Side chain changes in a minibinder against a sensor domain-containing protein

The target is a sensor domain-containing protein, or possibly one domain of it: MLGTVAGLRVTEPAEDSLPEGAYRADKDECLPIAQLAFTDTPRPATARAVREFSGPGELPSTVGAMWVTVHQGDDARSALDDVRKALTECSGSFKVPGAPMIYRDLEPAQAPDLGDESVGFRFTTNLSGVSSPATYAVVRTDHILTTMVVITDTLPRPLLEAQLAKLPG

The starting design is a minibinder of 84 residues: NEEIERFVREMDRAGRDIYESFKRTRESFHRLFLIRFMSVAIQLFLDYLDRLDDPELREEIKRKYVDHLKRLLREMREEIYRSQ

Backbone model:
């Protein structure tokens, strides 16, 4: 569990309840990305913990979340494969029923050199004519996925490293 | 002029739409997304105003529109942290 790291306030979310059907995307090939946009994963998890963080100041330039999921069998590897496939197939824009944003311009981003393997990507979110990038890293350590999103241009690597250091083994 | 008035109307509307979306949204992370969208909207507004050659008009628009959006943003942030 993280407190304050690198000037970022880290909190636990209130219980996050999605409307029925919110786990879908209006384009099947974008579903893995939509699931990550809702702090979920493309494959089932047996445990999940979520933390949210925000930067200081009146107009925070950094807002994001980090979640850790535990998987069985090959599901952690398969989840990364699902993301890689979506990076090649999900193009243009998509929507998630029940969410007010439009998601578009999914593209690969540099993966952090952390864990056993990782994938990086970004997309643009749009609401009422205002756009903001969202940047993701998904890091696998054995059967555990650590996913971080930041709604700005740079992932706070010290926060990700601190979380990974807490993982078993 | 008419271009300035259009920009101000569009940014004011965007900020209000973001705030209304926040009031309807219950998911914790989506509420943080909306706080970020409001921050971006306010920053775009300020960036535009910094390019105006008329300091009196710039301050009038800040006082009338930007300060209001900042108050809405503070309400959004207070609601999130109070519910923690």
């Amino acid at each position: 569990m993280l407190g304050t790291v690198a000037g970022l306030r880290v909190t636990e979310p209130a219980e996050d309840s999605l409307p029925e059907g919110a786990y879908r995307a209006d384009k099947d090939e974008c579903l893995p990305i939509a699931q990550l946009a809702f702090t979920d994963t493309p494959r089932p998890a047996t445990a999940r913990a979520v933390r949210e963080f925000s930067g200081p100041g009146e107009l925070p330039s950094t807002v994001g979340a980090m979640w850790v999921t535990v998987h069985q069998g090959d599901d952690a590897r398969s989840a990364l494969d699902d993301v890689r496939k979506a990076l090649t197939e999900c193009s243009g824009s998509f929507k998630v029923p029940g969410a007010p944003m439009i998601y578009r311009d999914l593209e690969p981003a540099q993966a952090p050199d952390l864990g056993d393997e990782s994938v990086g990507f970004r997309f643009t979110t749009n609401l009422s004519g205002v756009s903001s990038p969202a940047t993701y890293a998904v890091v696998r350590t054995d059967h555990i996925l650590t996913t971080m999103v930041v709604i700005t241009d740079t992932l706070p690597r010290p926060l990700l490293e601190a979380q990974l250091a807490k993982l078993p083994g | 002029n008419e271009e300035i008035e259009r920009f101000v109307r569009e940014m004011d509307r965007a900020g209000r739409d973001i705030y209304e979306s926040f009031k309807r949204t219950r998911e914790s992370f989506h509420r943080l997304f909306l706080i970020r969208f409001m921050s971006v909207a306010i920053q775009l507004f300020l960036d535009y105003l910094d390019r105006l050659d008329d300091p009196e008009l710039r301050e009038e628009i800040k006082r009338k529109y930007v300060d209001h959006l900042k108050r809405l943003l503070r309400e959004m942030r207070e609601e999130i942290y109070r519910s923690q």

The site spans several target strands and their neighboring loops. The binder's second helix lies across hydrophobic target residues, including Val63, Met101, Val130 and Ile151, while its third helix runs past the target's Glu58 and Ser54. All structures and outcomes here come from computational prediction, and none has been confirmed by experiment. Each variant makes one mutation in the best design so far and is compared with it.

We begin with Tyr81Phe in the third helix. The tyrosine rests against the target's Arg9 and Thr11 and hydrogen bonds to Ser54. The mutation is predicted to be harmless. Phenylalanine lacks the hydroxyl for that bond but lies along the target's Glu52, Phe53 and Ser54, which may compensate.

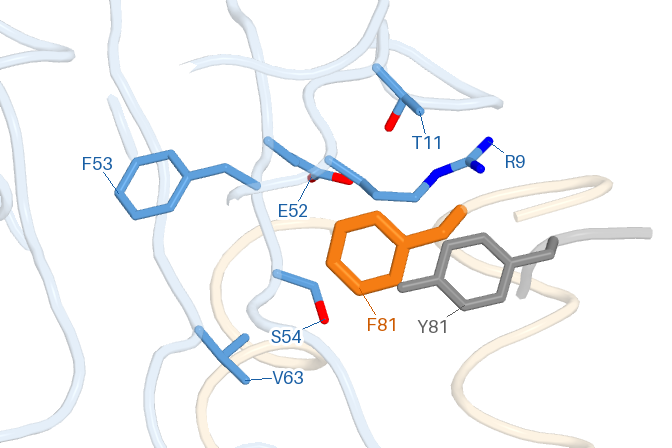
Tyr81Phe, with the old side chain gray, the new one orange, and target residues including Arg9, Thr11 and Ser54 blue. These views use one predicted model apiece and draw its polar contacts as dashes; the text follows the consensus of the predictions, so the two can differ.

Ser39Leu changes a second-helix serine that touches the target's Leu59. Predicted affinity is lower. Leucine reaches both Leu59 and Pro60, but the binder's Arg36 loses its hydrogen bond to the Pro60 backbone, and its Lys70 loses a salt bridge to the target's Glu58. The added bulk probably disturbs the fit against this loop.

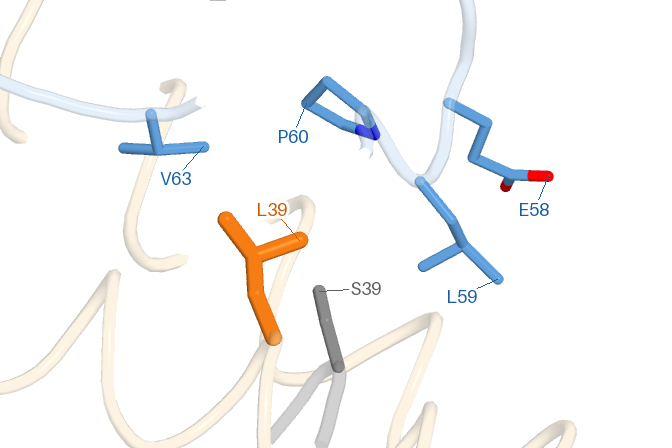
Ser39Leu beside the target's Glu58, Leu59 and Pro60.

His30Asn replaces a second-helix histidine lying against the target's Phe38 and Met101. Predicted binding is about the same. The smaller asparagine keeps only Phe38, suggesting that this position's contact with Met101 contributes little.

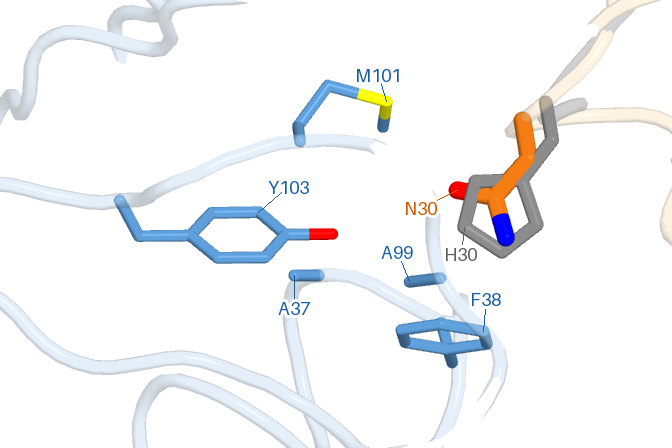
His30Asn with target residues Ala37, Phe38 and Met101.

In the third helix, Leu73His alters a residue that only grazes the target's Glu58 and Leu59. The variant performs comparably in silico. Histidine is just as peripheral. The binder's Lys70 and Arg77 lose contact with the target's Glu58 and Pro60, respectively, at little apparent cost.

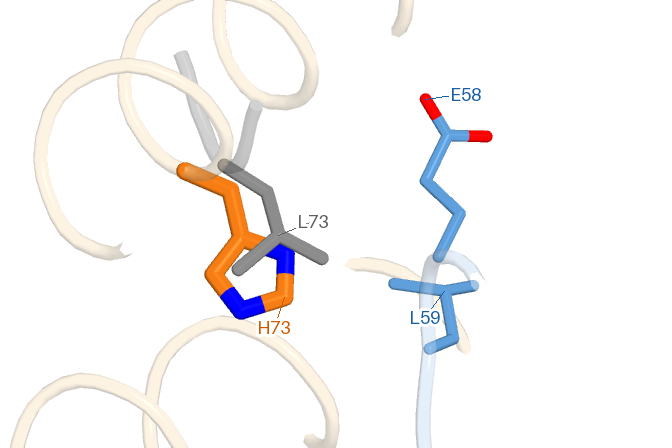
Leu73His near the target's Glu58 and Leu59.

Arg74Lys exchanges the neighboring arginine, which forms a salt bridge with the target's Glu58. This mutation is predicted to be harmless. Lysine keeps the positive charge but makes no lasting target contact, so this salt bridge seems dispensable.

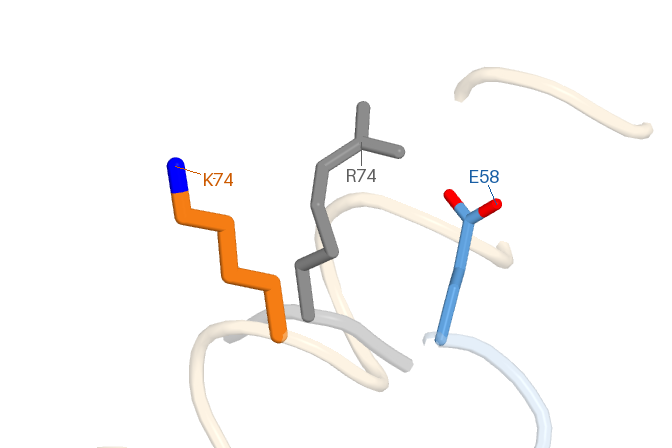
Arg74Lys and the target's Glu58.

Phe37Gln replaces a second-helix ring that spreads over the target's Met101, Thr125 to Leu127, and Val130 to Ser132. Predicted affinity hardly changes. Glutamine hydrogen bonds to the Val130 backbone, while the binder's Ile18 and Ala41 now meet the target's Leu127 and Val130, respectively. These gains may offset the loss of the ring.

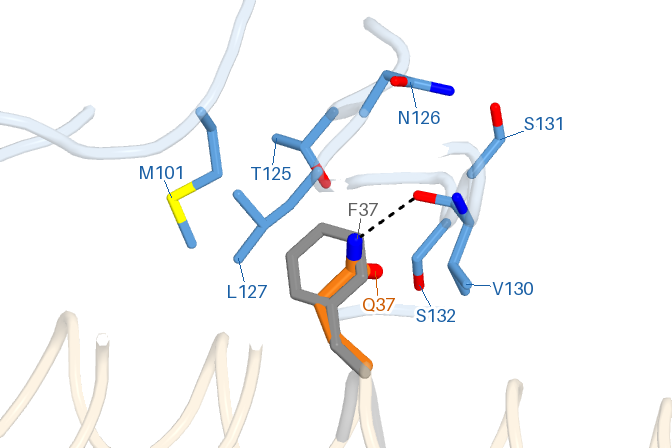
Phe37Gln among target residues Met101, Leu127, Val130 and Ser132.

His30Gln returns to the histidine beside the target's Phe38 and Met101. It is predicted to strengthen binding and is carried forward. Glutamine keeps the Phe38 contact and hydrogen bonds to the backbone of the target's Ala37. It is one methylene longer than asparagine, which plausibly gives its amide the necessary reach. Elsewhere, the binder's Ile18 meets the target's Leu127, and its Ser39 bonds to the target backbone at Pro60.

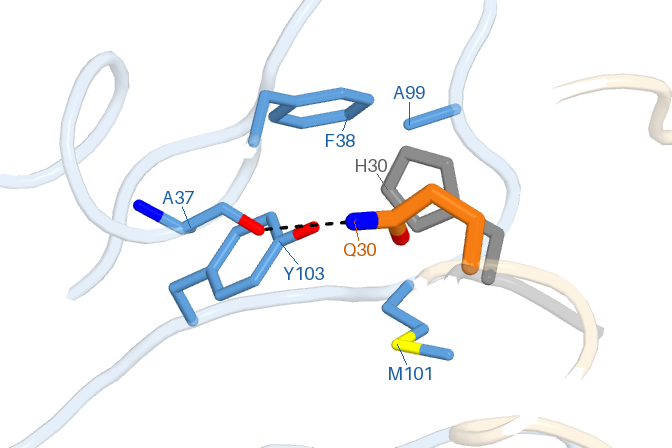
His30Gln with the target's Ala37, Phe38 and Met101.

Ser39Ile alters the serine that now both touches the target's Leu59 and bonds to Pro60. The variant underperforms in silico. Isoleucine contacts both residues, but its side chain cannot hydrogen bond. The binder's Phe29 also loses its backbone bond to the target's Glu52, amid other gains and losses. A branched hydrocarbon here may shift how the helix sits.

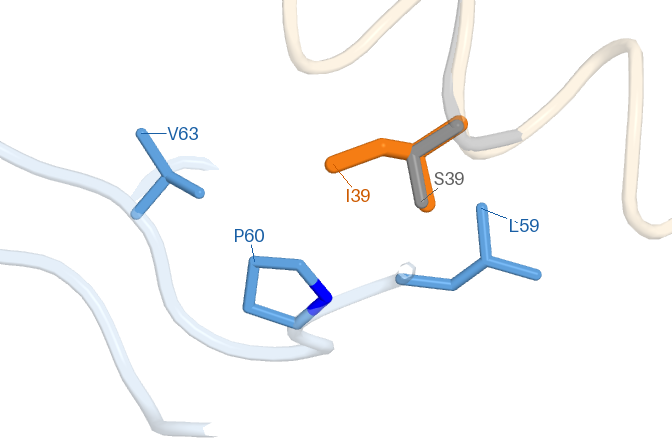
Ser39Ile beside target residues Leu59, Pro60 and Val63.

Near the binder's C terminus, Ser83Arg changes a serine that just brushes the target's Ala14. The predicted effect is neutral. Arginine only skims the target's Ala14 and Glu15, probably too loosely for its charge to matter. The binder's Arg36 gains a bond to the target backbone at Ser61, without evident benefit.

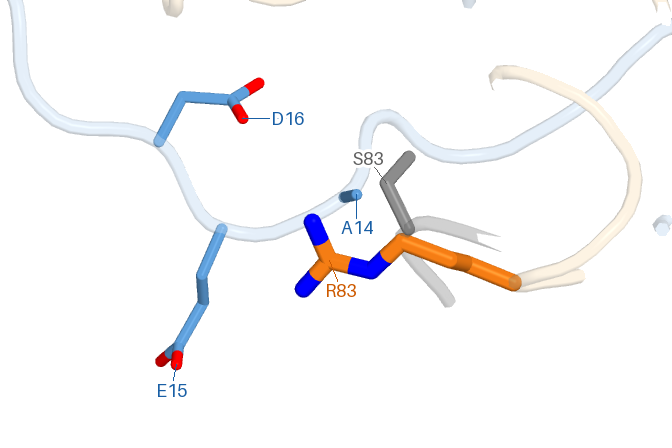
Ser83Arg near the target's Ala14, Glu15 and Asp16, with the old binder superimposed on the new pose.

Phe33Val replaces a second-helix ring seated against the target's Met101, Thr125 and Ile151. Predicted affinity is higher, and His30Gln + Phe33Val becomes the best design so far. Valine retains Met101 and Ile151, while the binder's Arg36 and Ser39 gain hydrogen bonds to the target backbone at Ser61 and Leu59, respectively. A smaller hydrophobic side chain may let the helix settle more snugly.

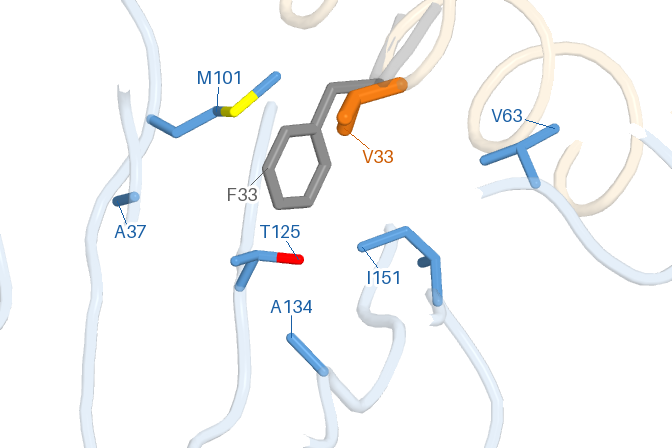
Phe33Val with target residues Met101, Thr125 and Ile151.

Ser39Phe puts a ring in place of the serine, which at this stage bonds to the backbones of the target's Leu59 and Pro60. The mutation is predicted to be harmful. Phenylalanine touches Leu59 but makes neither bond, and the binder's Ile42 loses its own contact with Leu59. As with leucine and isoleucine, crowding of the loop is a likely cause.

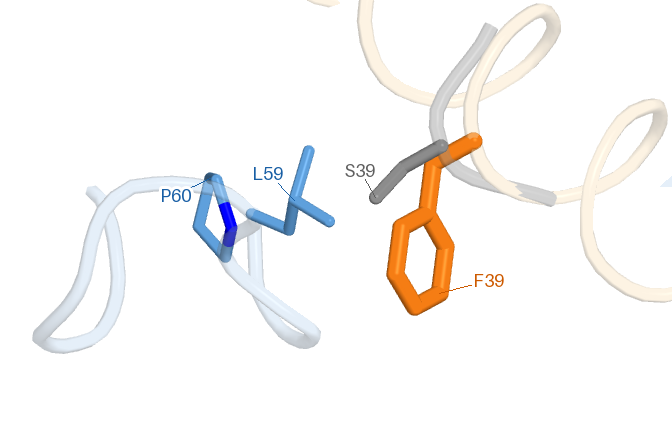
Ser39Phe beside the target's Leu59 and Pro60.

Leu32Tyr changes a second-helix leucine resting on the target's Val63. Predicted binding stays about level. Tyrosine keeps Val63, extends to the target's Glu52 and Ser54, and hydrogen bonds to its Thr11. The binder's Ser28 and Gln84 meanwhile lose contacts with the target's Pro13 and Glu12, perhaps cancelling the gain.

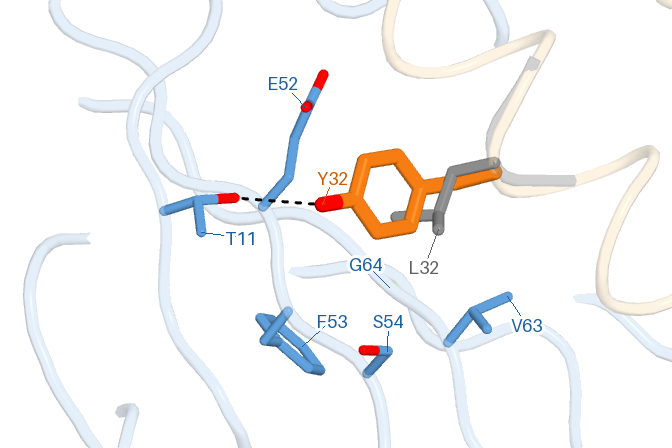
Leu32Tyr among target residues Thr11, Glu52, Ser54 and Val63.

Leu34Gly removes a second-helix side chain that touches the target's Met101. It is predicted to be harmless. Glycine has no persistent target contact, but the binder's Phe37 now reaches Met101 and may stand in for the leucine. Glycine generally destabilizes helices, though no net penalty shows here.

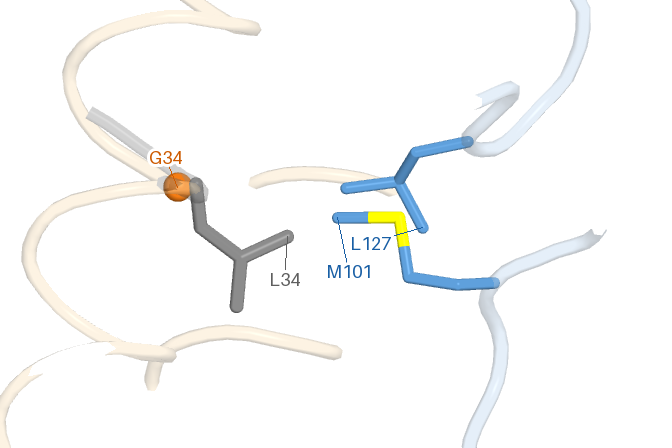
Leu34Gly near the target's Met101 and Leu127.

Phe37Leu revisits the ring that covers the target's Thr125 to Leu127, Val130 and Ser132. The variant outperforms the best design so far in silico, and the mutation is kept. Leucine touches only the target's Val130 and Ser131, but the binder's Ile18 and Ala41 join it at Val130, and its Asp17 rests against the target's Ser128. The binder's Ser39 loses its bonds to the target backbone. Like glutamine, leucine seems to make room for its neighbors. Its hydrophobicity may suit Val130 better, although the two were tried in different backgrounds.

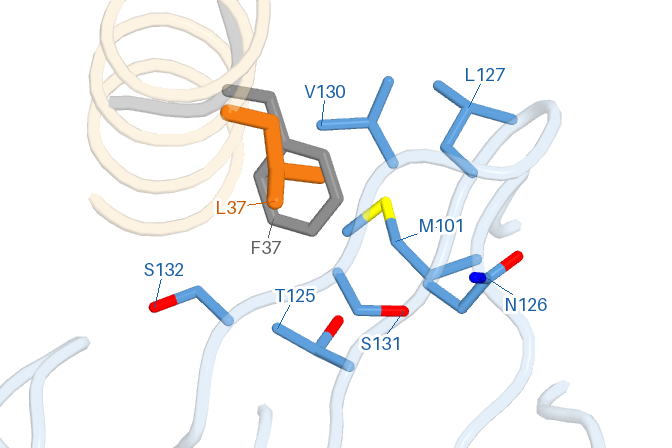
Phe37Leu with target residues Leu127, Val130 and Ser131.

Val33Phe restores the original ring, now alongside Leu37, where valine contacts the target's Met101 and Ile151. This is predicted to weaken binding. The ring keeps those partners and adds the target's Phe123, Thr125 and Ala134. However, the binder's Phe29 loses its backbone bond to the target's Glu52, and its Arg36 leaves the target's Val63. The larger side chain apparently gains local contact at the expense of the overall fit.

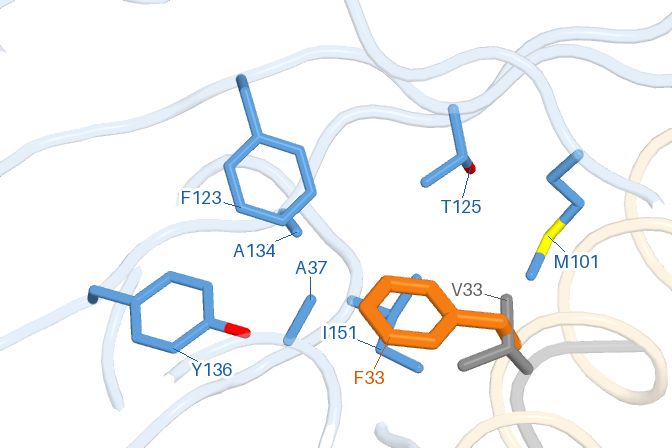
Val33Phe among the target's Met101, Phe123, Thr125, Ala134 and Ile151.

The best design overall is His30Gln + Phe33Val + Phe37Leu, with a confidently modelled interface and far stronger predicted binding than the start: NEEIERFVREMDRAGRDIYESFKRTRESFQRLVLIRLMSVAIQLFLDYLDRLDDPELREEIKRKYVDHLKRLLREMREEIYRSQ

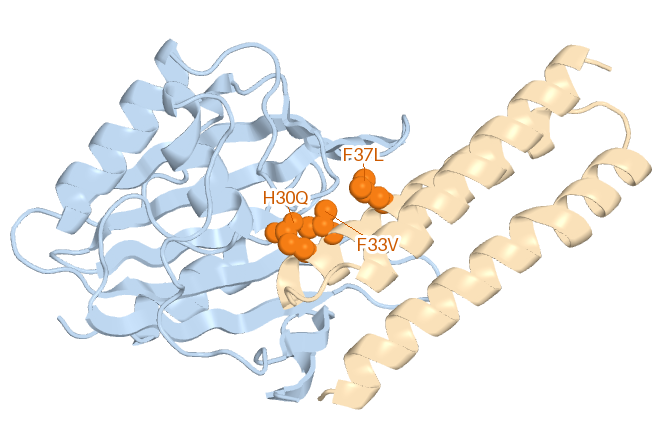
The final complex, with the target pale blue, the binder pale orange, and side chains that differ from the start as orange spheres.

The predictions favor a binder whose second helix carries the interface. Its Phe29 sits against the target's Thr39, Ala65, Val149 and Ile151, and its Arg36 bonds to the target backbone at Pro60, Ser61 and Ile151. Neither is mutated in these variants, so their importance is inferred from structure alone. Around them, the preferred binder residues are glutamine at 30, long enough to reach the target's Ala37 backbone, and modest aliphatic side chains at 33 and 37: valine against the target's Met101 and Ile151, and leucine against its Val130.

Binder position 39 does best as a small, polar serine among the residues tried, even though its hydrogen bonds come and go. Positions 32, 34, 73, 74, 81 and 83 each tolerate the one substitution tried, without predicted gain. The predictions argue against bulky hydrophobic residues at 39 and against phenylalanine at 33 or 37, even where the larger side chain touches more of the target.